# Fitting a helical minibinder to a phage tail terminator

How does a small protein hold on to a surface that is part oily and part charged? On this tail terminator from an unclassified Caudoviricetes phage, strands and loops put phenylalanine and methionine side chains near glutamates. A binder has to cover the nonpolar groups without leaving the charges short of partners.

The target sequence: MTYVGPPLPLLSSDVRAWLAAQFTAPEFQGVVFEQGPEPSKYPGRIVLVTPSQGGGLTAEFMFDQPSFQIHVIGEQSRDRRVNAAAEAAERLIYQVDRAILTAVWPQEIAGHHVTHMQRFGSGPSPLPTDSAGRAHFVATYLAEAESGYAR

The starting binder: SKEIARRTKRLIKVLGAFRGSDNSVVKFYAASPAALERRVPVLVRRADRFGLGDDLDAVLDAGEAGDEDEALRLLNALAQKIMEKMAEEARQ

Modelled complex:
């Protein structure tokens, strides 16, 4: 079934795929990139890309400004490995942050002419660990892309 | 095209000179020098795509002549025409 309607903005799934394509080196083996609910039984590192509220709403000037949260969830670990797992998770969210902040603009992402991405807020921050003690970091970003739809 | 690139450079210069204006189109496109470089090419390409090159040239001519009030009036009219064309396209 083919979508028939106004052009859609850049989606969190598009950003997920764009990031996943950049994190293919052996050191990222076992990192999963998801846009949906956290896979509750996956023991390795997880990168979630989710939509966020509060993006700039100046899109009426031929641009969309969608915002996204990136969550990094550290690998499952036992007592003595907890610090190393947390350090690896922190490293990973900063590696994602660097990929976004040093990307060359403009570029095409899933057919969208994306002109910029930037931090939306203070950048990577820790959140409480889950009940299994997995490290959790979050950062929010604002994208800017040519709009196919005027408001 | 070479014409789009030339109009882009001219419009960046014209809008850059208007930084600090309370005009909403200027505020968006000229929010910073980096914003001009990233956003102005999109405006110019859309004007060209919709056959509004003459309208854009009028904005450029007025701005380069130092007639800021006329340039801003024409800029707002151009932006509105582009948005109307985009809305028409989206309904088809």
């Amino acid at each position: 079934m083919t979508y028939v309607g106004p052009p859609l903005p850049l989606l969190s799934s598009d950003v997920r795929a764009w990031l996943a394509a950049q994190f293919t080196a052996p050191e990222f083996q076992g990192v999963v990139f998801e846009q949906g609910p956290e896979p509750s039984k996956y023991p390795g590192r997880i990168v979630l890309v989710t939509p966020s509220q509060g993006g700039g709403l100046t899109a009426e000037f031929m641009f969309d400004q969608p915002s996204f949260q990136i969550h990094v969830i550290g690998e499952q670990s036992r007592d003595r490995r907890v610090n190393a797992a947390a350090e690896a998770a922190e490293r990973l969210i900063y590696q994602v942050d660097r990929a976004i902040l040093t990307a060359v603009w403009p570029q095409e992402i899933a057919g969208h002419h994306v002109t910029h991405m930037q931090r939306f807020g203070s950048g990577p921050s820790p959140l409480p660990t889950d009940s299994a003690g997995r490290a959790h970091f979050v950062a929010t970003y604002l994208a800017e892309a040519e709009s196919g739809y005027a408001r | 095209s070479k014409e789009i690139a030339r109009r882009t450079k001219r419009l960046i210069k014209v809008l850059g000179a208007f930084r600090g204006s309370d005009n909403s189109v200027v505020k968006f496109y000229a929010a910073s020098p980096a914003a001009l470089e990233r956003r102005v090419p999109v405006l110019v390409r859309r004007a060209d795509r919709f056959g509004l090159g003459d309208d854009l040239d009028a904005v450029l001519d007025a701005g380069e002549a130092g007639d800021e009030d006329e340039a801003l009036r024409l800029l707002n009219a151009l932006a509105q025409k582009i948005m109307e064309k985009m809305a028409e396209e989206a309904r088809q």

Every structure and outcome here is a computed prediction, presumably a reasonable guess, and none is a measurement.

At the start, binder helix 2 lies against target F61 and F63. Helix 3 spans target M62, F63, T115, H116, E144 and E146, while helix 5 meets M62 and the C-terminal tail. Each variant edits the current lead, the best binder so far, and replaces it only if it is predicted to do better.

## Around target F61, M62 and F63

True or false: R to K at position 46, with G to Q at 53, improves on the starting binder.

Result: True, binding is predicted to improve, and both edits carry forward. Binder K46 does what the arginine did, packing against target M62 and E146, forming a salt bridge with E146 and hydrogen bonding to the S147 backbone. Position 53 has no steady contact either way, though glutamine generally suits a helix better than glycine. Helix 5 gains contacts with target G148 and A150. Neither edit can take sole credit.

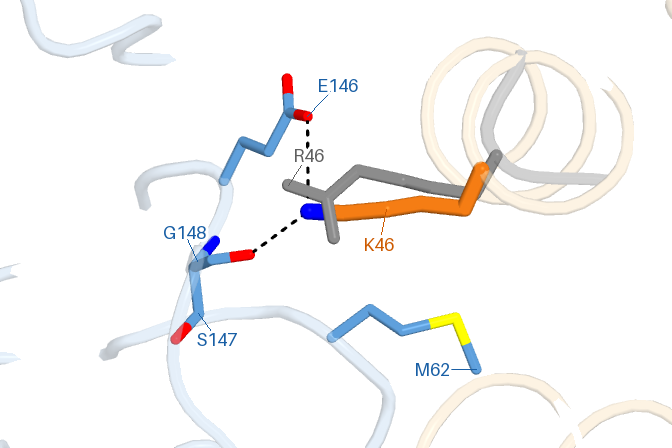
R46K near target M62, E146 and S147, with the old side chain gray, the new one orange and target residues blue. In every panel, a dashed line is a polar contact in that particular model; only those that persist from model to model count as bonds in the text.

What is the verdict on F to Y at position 28 plus A to I at 87: tighter, looser or the same?

Result: Much looser, by prediction. Binder Y28 keeps the packing on target F61 and F63 and adds a hydrogen bond to Q65. Position 87 loses its faint touch on target A150, and helix 5's recent gains disappear. The extra hydrogen bond does not rescue the pair.

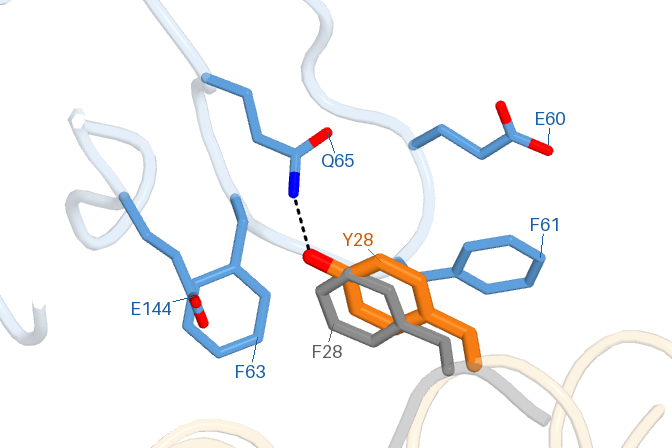
F28Y beside target F61, F63 and Q65.

Does L to K at position 43 make a stronger binder or a weaker one?

Result: A far weaker one is expected. Both side chains pack on target M62, but lysine brings a charge to a nonpolar contact, which is probably costly. Binder M86 also loses its hold on that methionine.

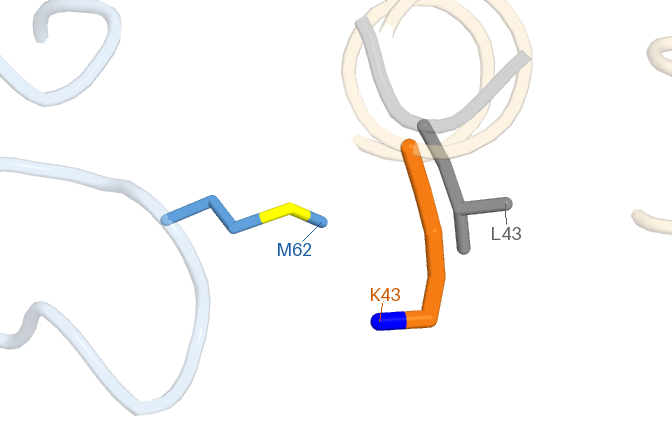
L43K against target M62.

Is R to K at position 45 an upgrade or a downgrade?

Result: Neither; it is a predicted sideways move, so R45 stays. Lysine keeps the salt bridge to target E146 and drops a hydrogen bond to H113, suggesting that the charge matters more than that bond.

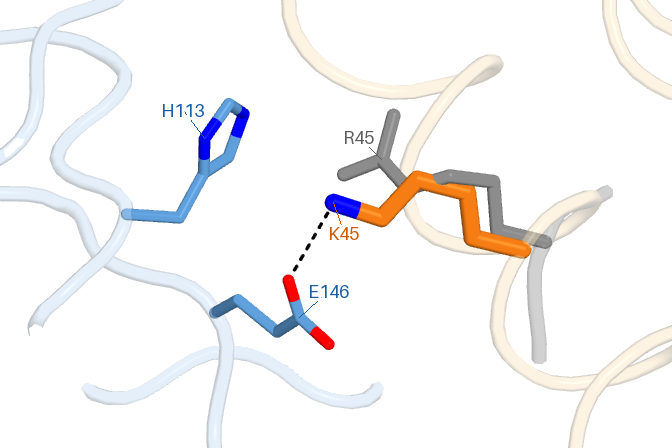
R45K with target H113 and E146.

True or false: Y to L at position 29 outperforms the current lead.

Result: False, it is predicted to underperform. Binder Y29 packs on target F61 and F63 and hydrogen bonds to the F61 backbone. Leucine keeps only the F61 packing, and new contacts nearby apparently cannot replace the ring and hydroxyl.

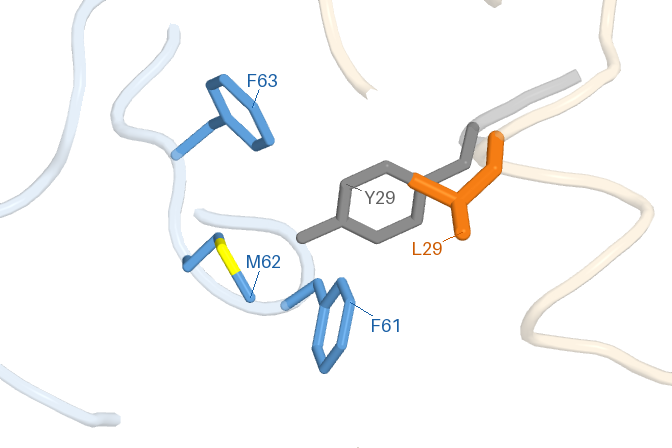
Y29L facing target F61, M62 and F63.

## The glutamates and the aromatic patch

Tighter, looser or the same: R to K at position 39 with K to A at 46?

Result: Much looser in the model. Binder K39 keeps the salt bridge to target E144 but stops packing against it. Alanine at 46 gives up the E146 salt bridge and the S147 hydrogen bond, and only grazes M62. That looks like the larger loss, though the edits are not separated.

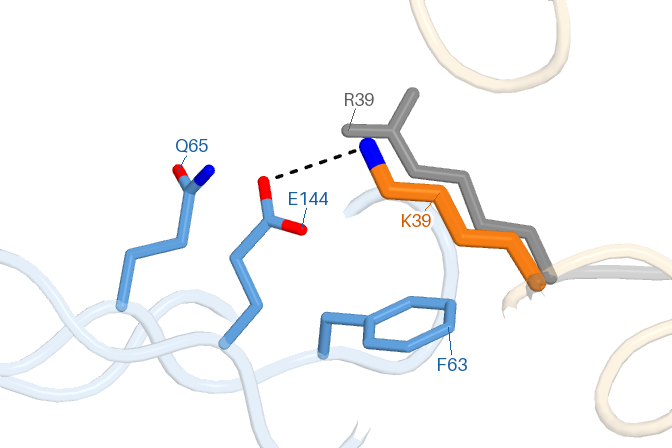
R39K beside target F63, Q65 and E144.

Which describes F to Y at position 28 with M to I at 86: stronger or weaker?

Result: Weaker, as predicted. Binder Y28 adds hydrogen bonds to target Q65 and E144. Meanwhile, the long, flexible M86, which lay across target M62 and S147 through A150, becomes a branched residue that just brushes M62. Lost reach may contribute, but so may the tyrosine.

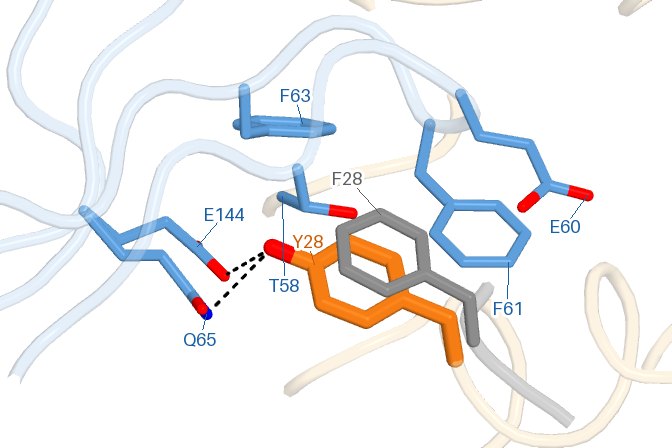
F28Y among target F61, F63, Q65 and E144.

Upgrade or downgrade: R to G at position 38 with R to K at 39?

Result: A predicted downgrade. Glycine loses the arginine's packing on target T115 and H116, and may loosen helix 3. Binder K39 still pairs with target E144, but the binder shifts, and its Y29 and K46 lose their hydrogen bonds to the target backbone.

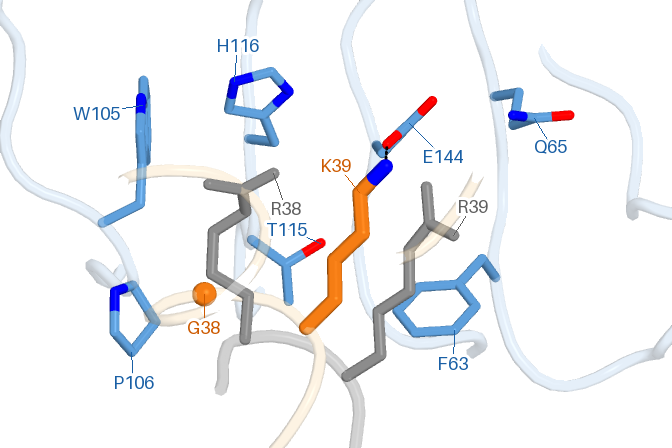
R38G and R39K near target T115, H116 and E144.

True or false: F to Y at position 28 with R to M at 45 beats the current lead.

Result: False, it is expected to bind more weakly. Binder Y28 packs as phenylalanine did, this time without a hydrogen bond. Neutral M45 loses the salt bridge to target E146 and scarcely reaches H113. Since lysine is tolerated here, the missing charge is a plausible cause, although Y28 could share the blame.

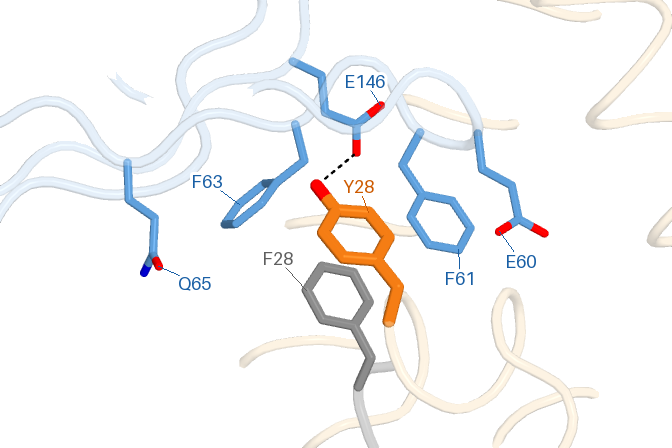
F28Y with target F61, F63, Q65 and E146.

## The target's tail and the F61 loop

What is the verdict on A to D at position 90?

Result: Tighter binding is predicted, and this variant becomes the current lead. Alanine packed on target Y149; aspartate packs on P6 and forms a salt bridge with R151. Binder R49 gains a hydrogen bond to the target's G148 backbone. These polar links seem to outweigh the packing that binder M83 and M86 lose along the tail.

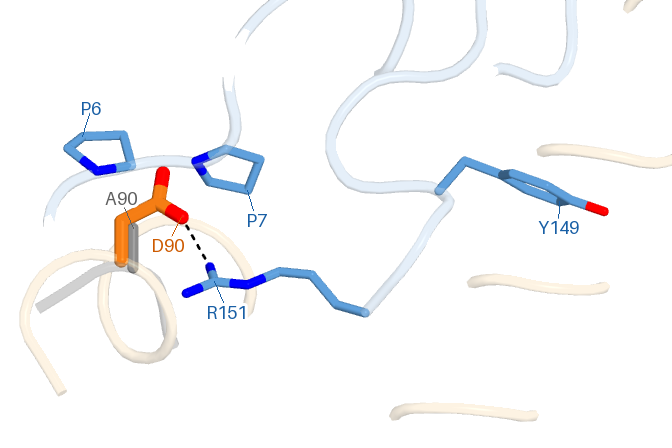
A90D near target P6, Y149 and R151.

Is the binder stronger or weaker with V to Y at position 25?

Result: Neither; modelled binding is about equal, so V25 stays. Tyrosine keeps the packing on target F61 and adds a hydrogen bond to the E60 backbone. The contacts do not explain why this brings no gain.

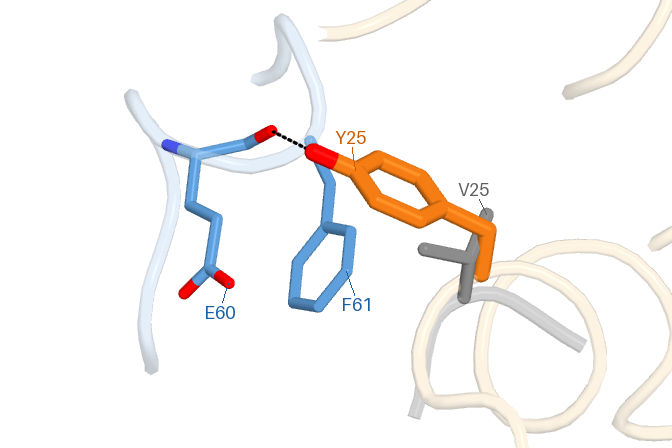
V25Y beside target E60 and F61.

Is Y to I at position 29 an upgrade or a downgrade?

Result: A large downgrade is predicted. Isoleucine loses both the packing and the backbone hydrogen bond at target F61, and hardly reaches F63. Like leucine, it seems to lack the length and polar tip this spot calls for.

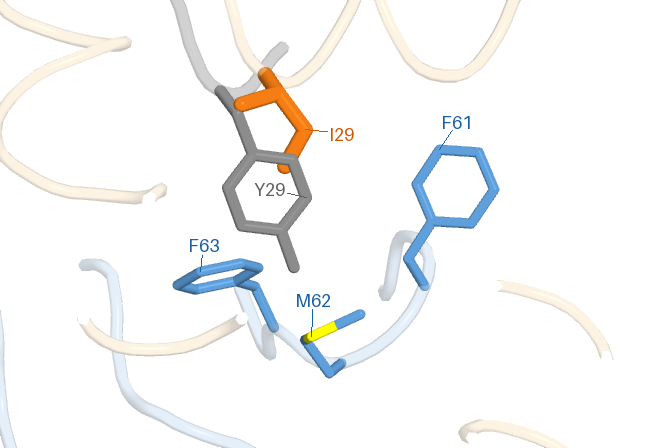
Y29I facing target F61, M62 and F63.

## Along helices 3 and 5

True or false: R to N at position 39 outperforms the current lead.

Result: False, it is predicted to fall far behind. Short, neutral asparagine trades the salt bridge with target E144 for hydrogen bonds to T115 and E144. The binder shifts, its R38 takes over the E144 pairing, and its R45 loses the bridge to E146. R39 probably helps position the whole helix.

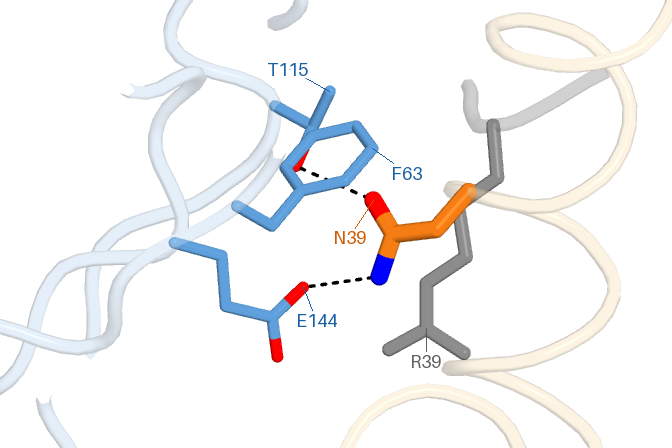
N39 replacing R39 among target F63, T115 and E144.

Tighter, looser or the same: R to H at position 38 with R to M at 49?

Result: Much looser, by prediction. Binder H38 moves its hydrogen bond from the target's T115 backbone to that of W105, and leaves H116. M49 swaps the hydrogen bond to target G148 for packing on A150. Either replacement, or both, could be responsible.

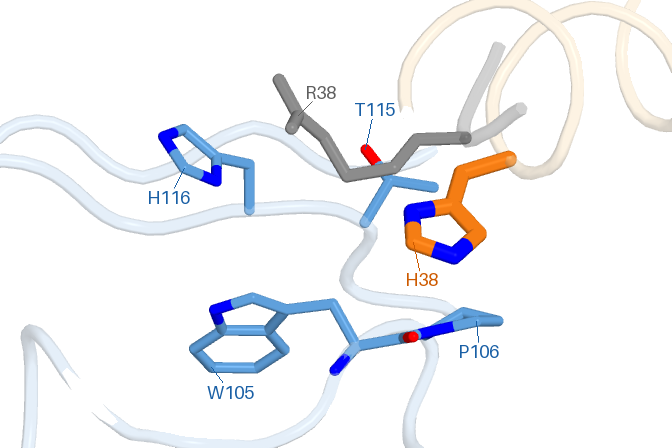
R38H near target W105, P106, T115 and H116.

Does Y to L at position 29 with R to M at 49 give a stronger binder or a weaker one?

Result: A much weaker one in the model. Neither new side chain holds a steady contact, so the hydrogen bonds to target F61 and G148 vanish, along with the tyrosine's packing. Leucine alone hurt an earlier lead, but methionine's share is unknown.

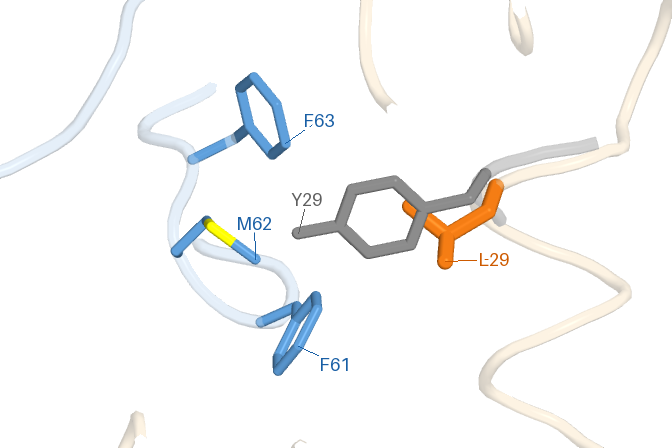
Y29L opposite target F61, M62 and F63.

Upgrade or downgrade: E to A at position 89 with D to A at 90?

Result: A steep predicted downgrade. Binder E89 packed on target R151 and hydrogen bonded to it through the binder backbone, while D90 supplied the salt bridge. The alanines lose all of this, and packing on target Y149 does not appear to compensate. That fits the earlier gain from D90, without isolating E89's part.

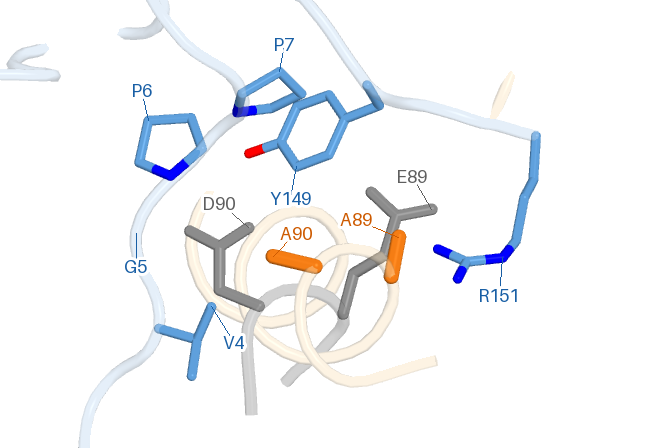
E89A and D90A near target P6, Y149 and R151.

## What this target wants

The best design carries R46K, G53Q and A90D, and is predicted to bind far better than the start, with a confidently modelled interface.

Its sequence: SKEIARRTKRLIKVLGAFRGSDNSVVKFYAASPAALERRVPVLVRKADRFGLQDDLDAVLDAGEAGDEDEALRLLNALAQKIMEKMAEEDRQ

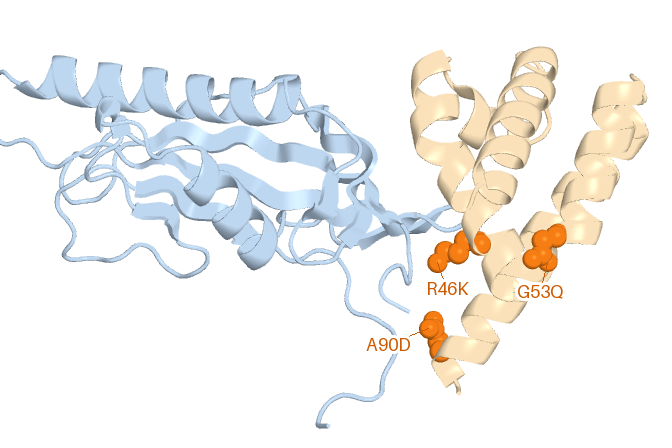
The final complex, with the target pale blue, the binder pale orange and side chains that differ from the start as orange spheres.

The predictions favor nonpolar cover for target F61, M62 and F63, supplied by binder V25, F28, L43 and M86. Position 29 needs the most specific fit there: tyrosine, with both a ring and a hydroxyl, beats leucine and isoleucine.

They also favor long, positive side chains facing the target's glutamates: binder R39 for E144, and K46 plus arginine or lysine at 45 for E146. Target R151 calls for the opposite charge, provided by binder D90 with E89 alongside. Binder R38 and R49, which hydrogen bond to the target backbone, look worth keeping, though they were only changed in paired edits.

The modelled results argue against a positive charge at binder position 43, a short neutral residue at 39, and stripping the acids from 89 and 90. Extra hydrogen bonds alone are no guarantee: tyrosine at 25 brings no predicted gain, and every pair containing tyrosine at 28 fares worse.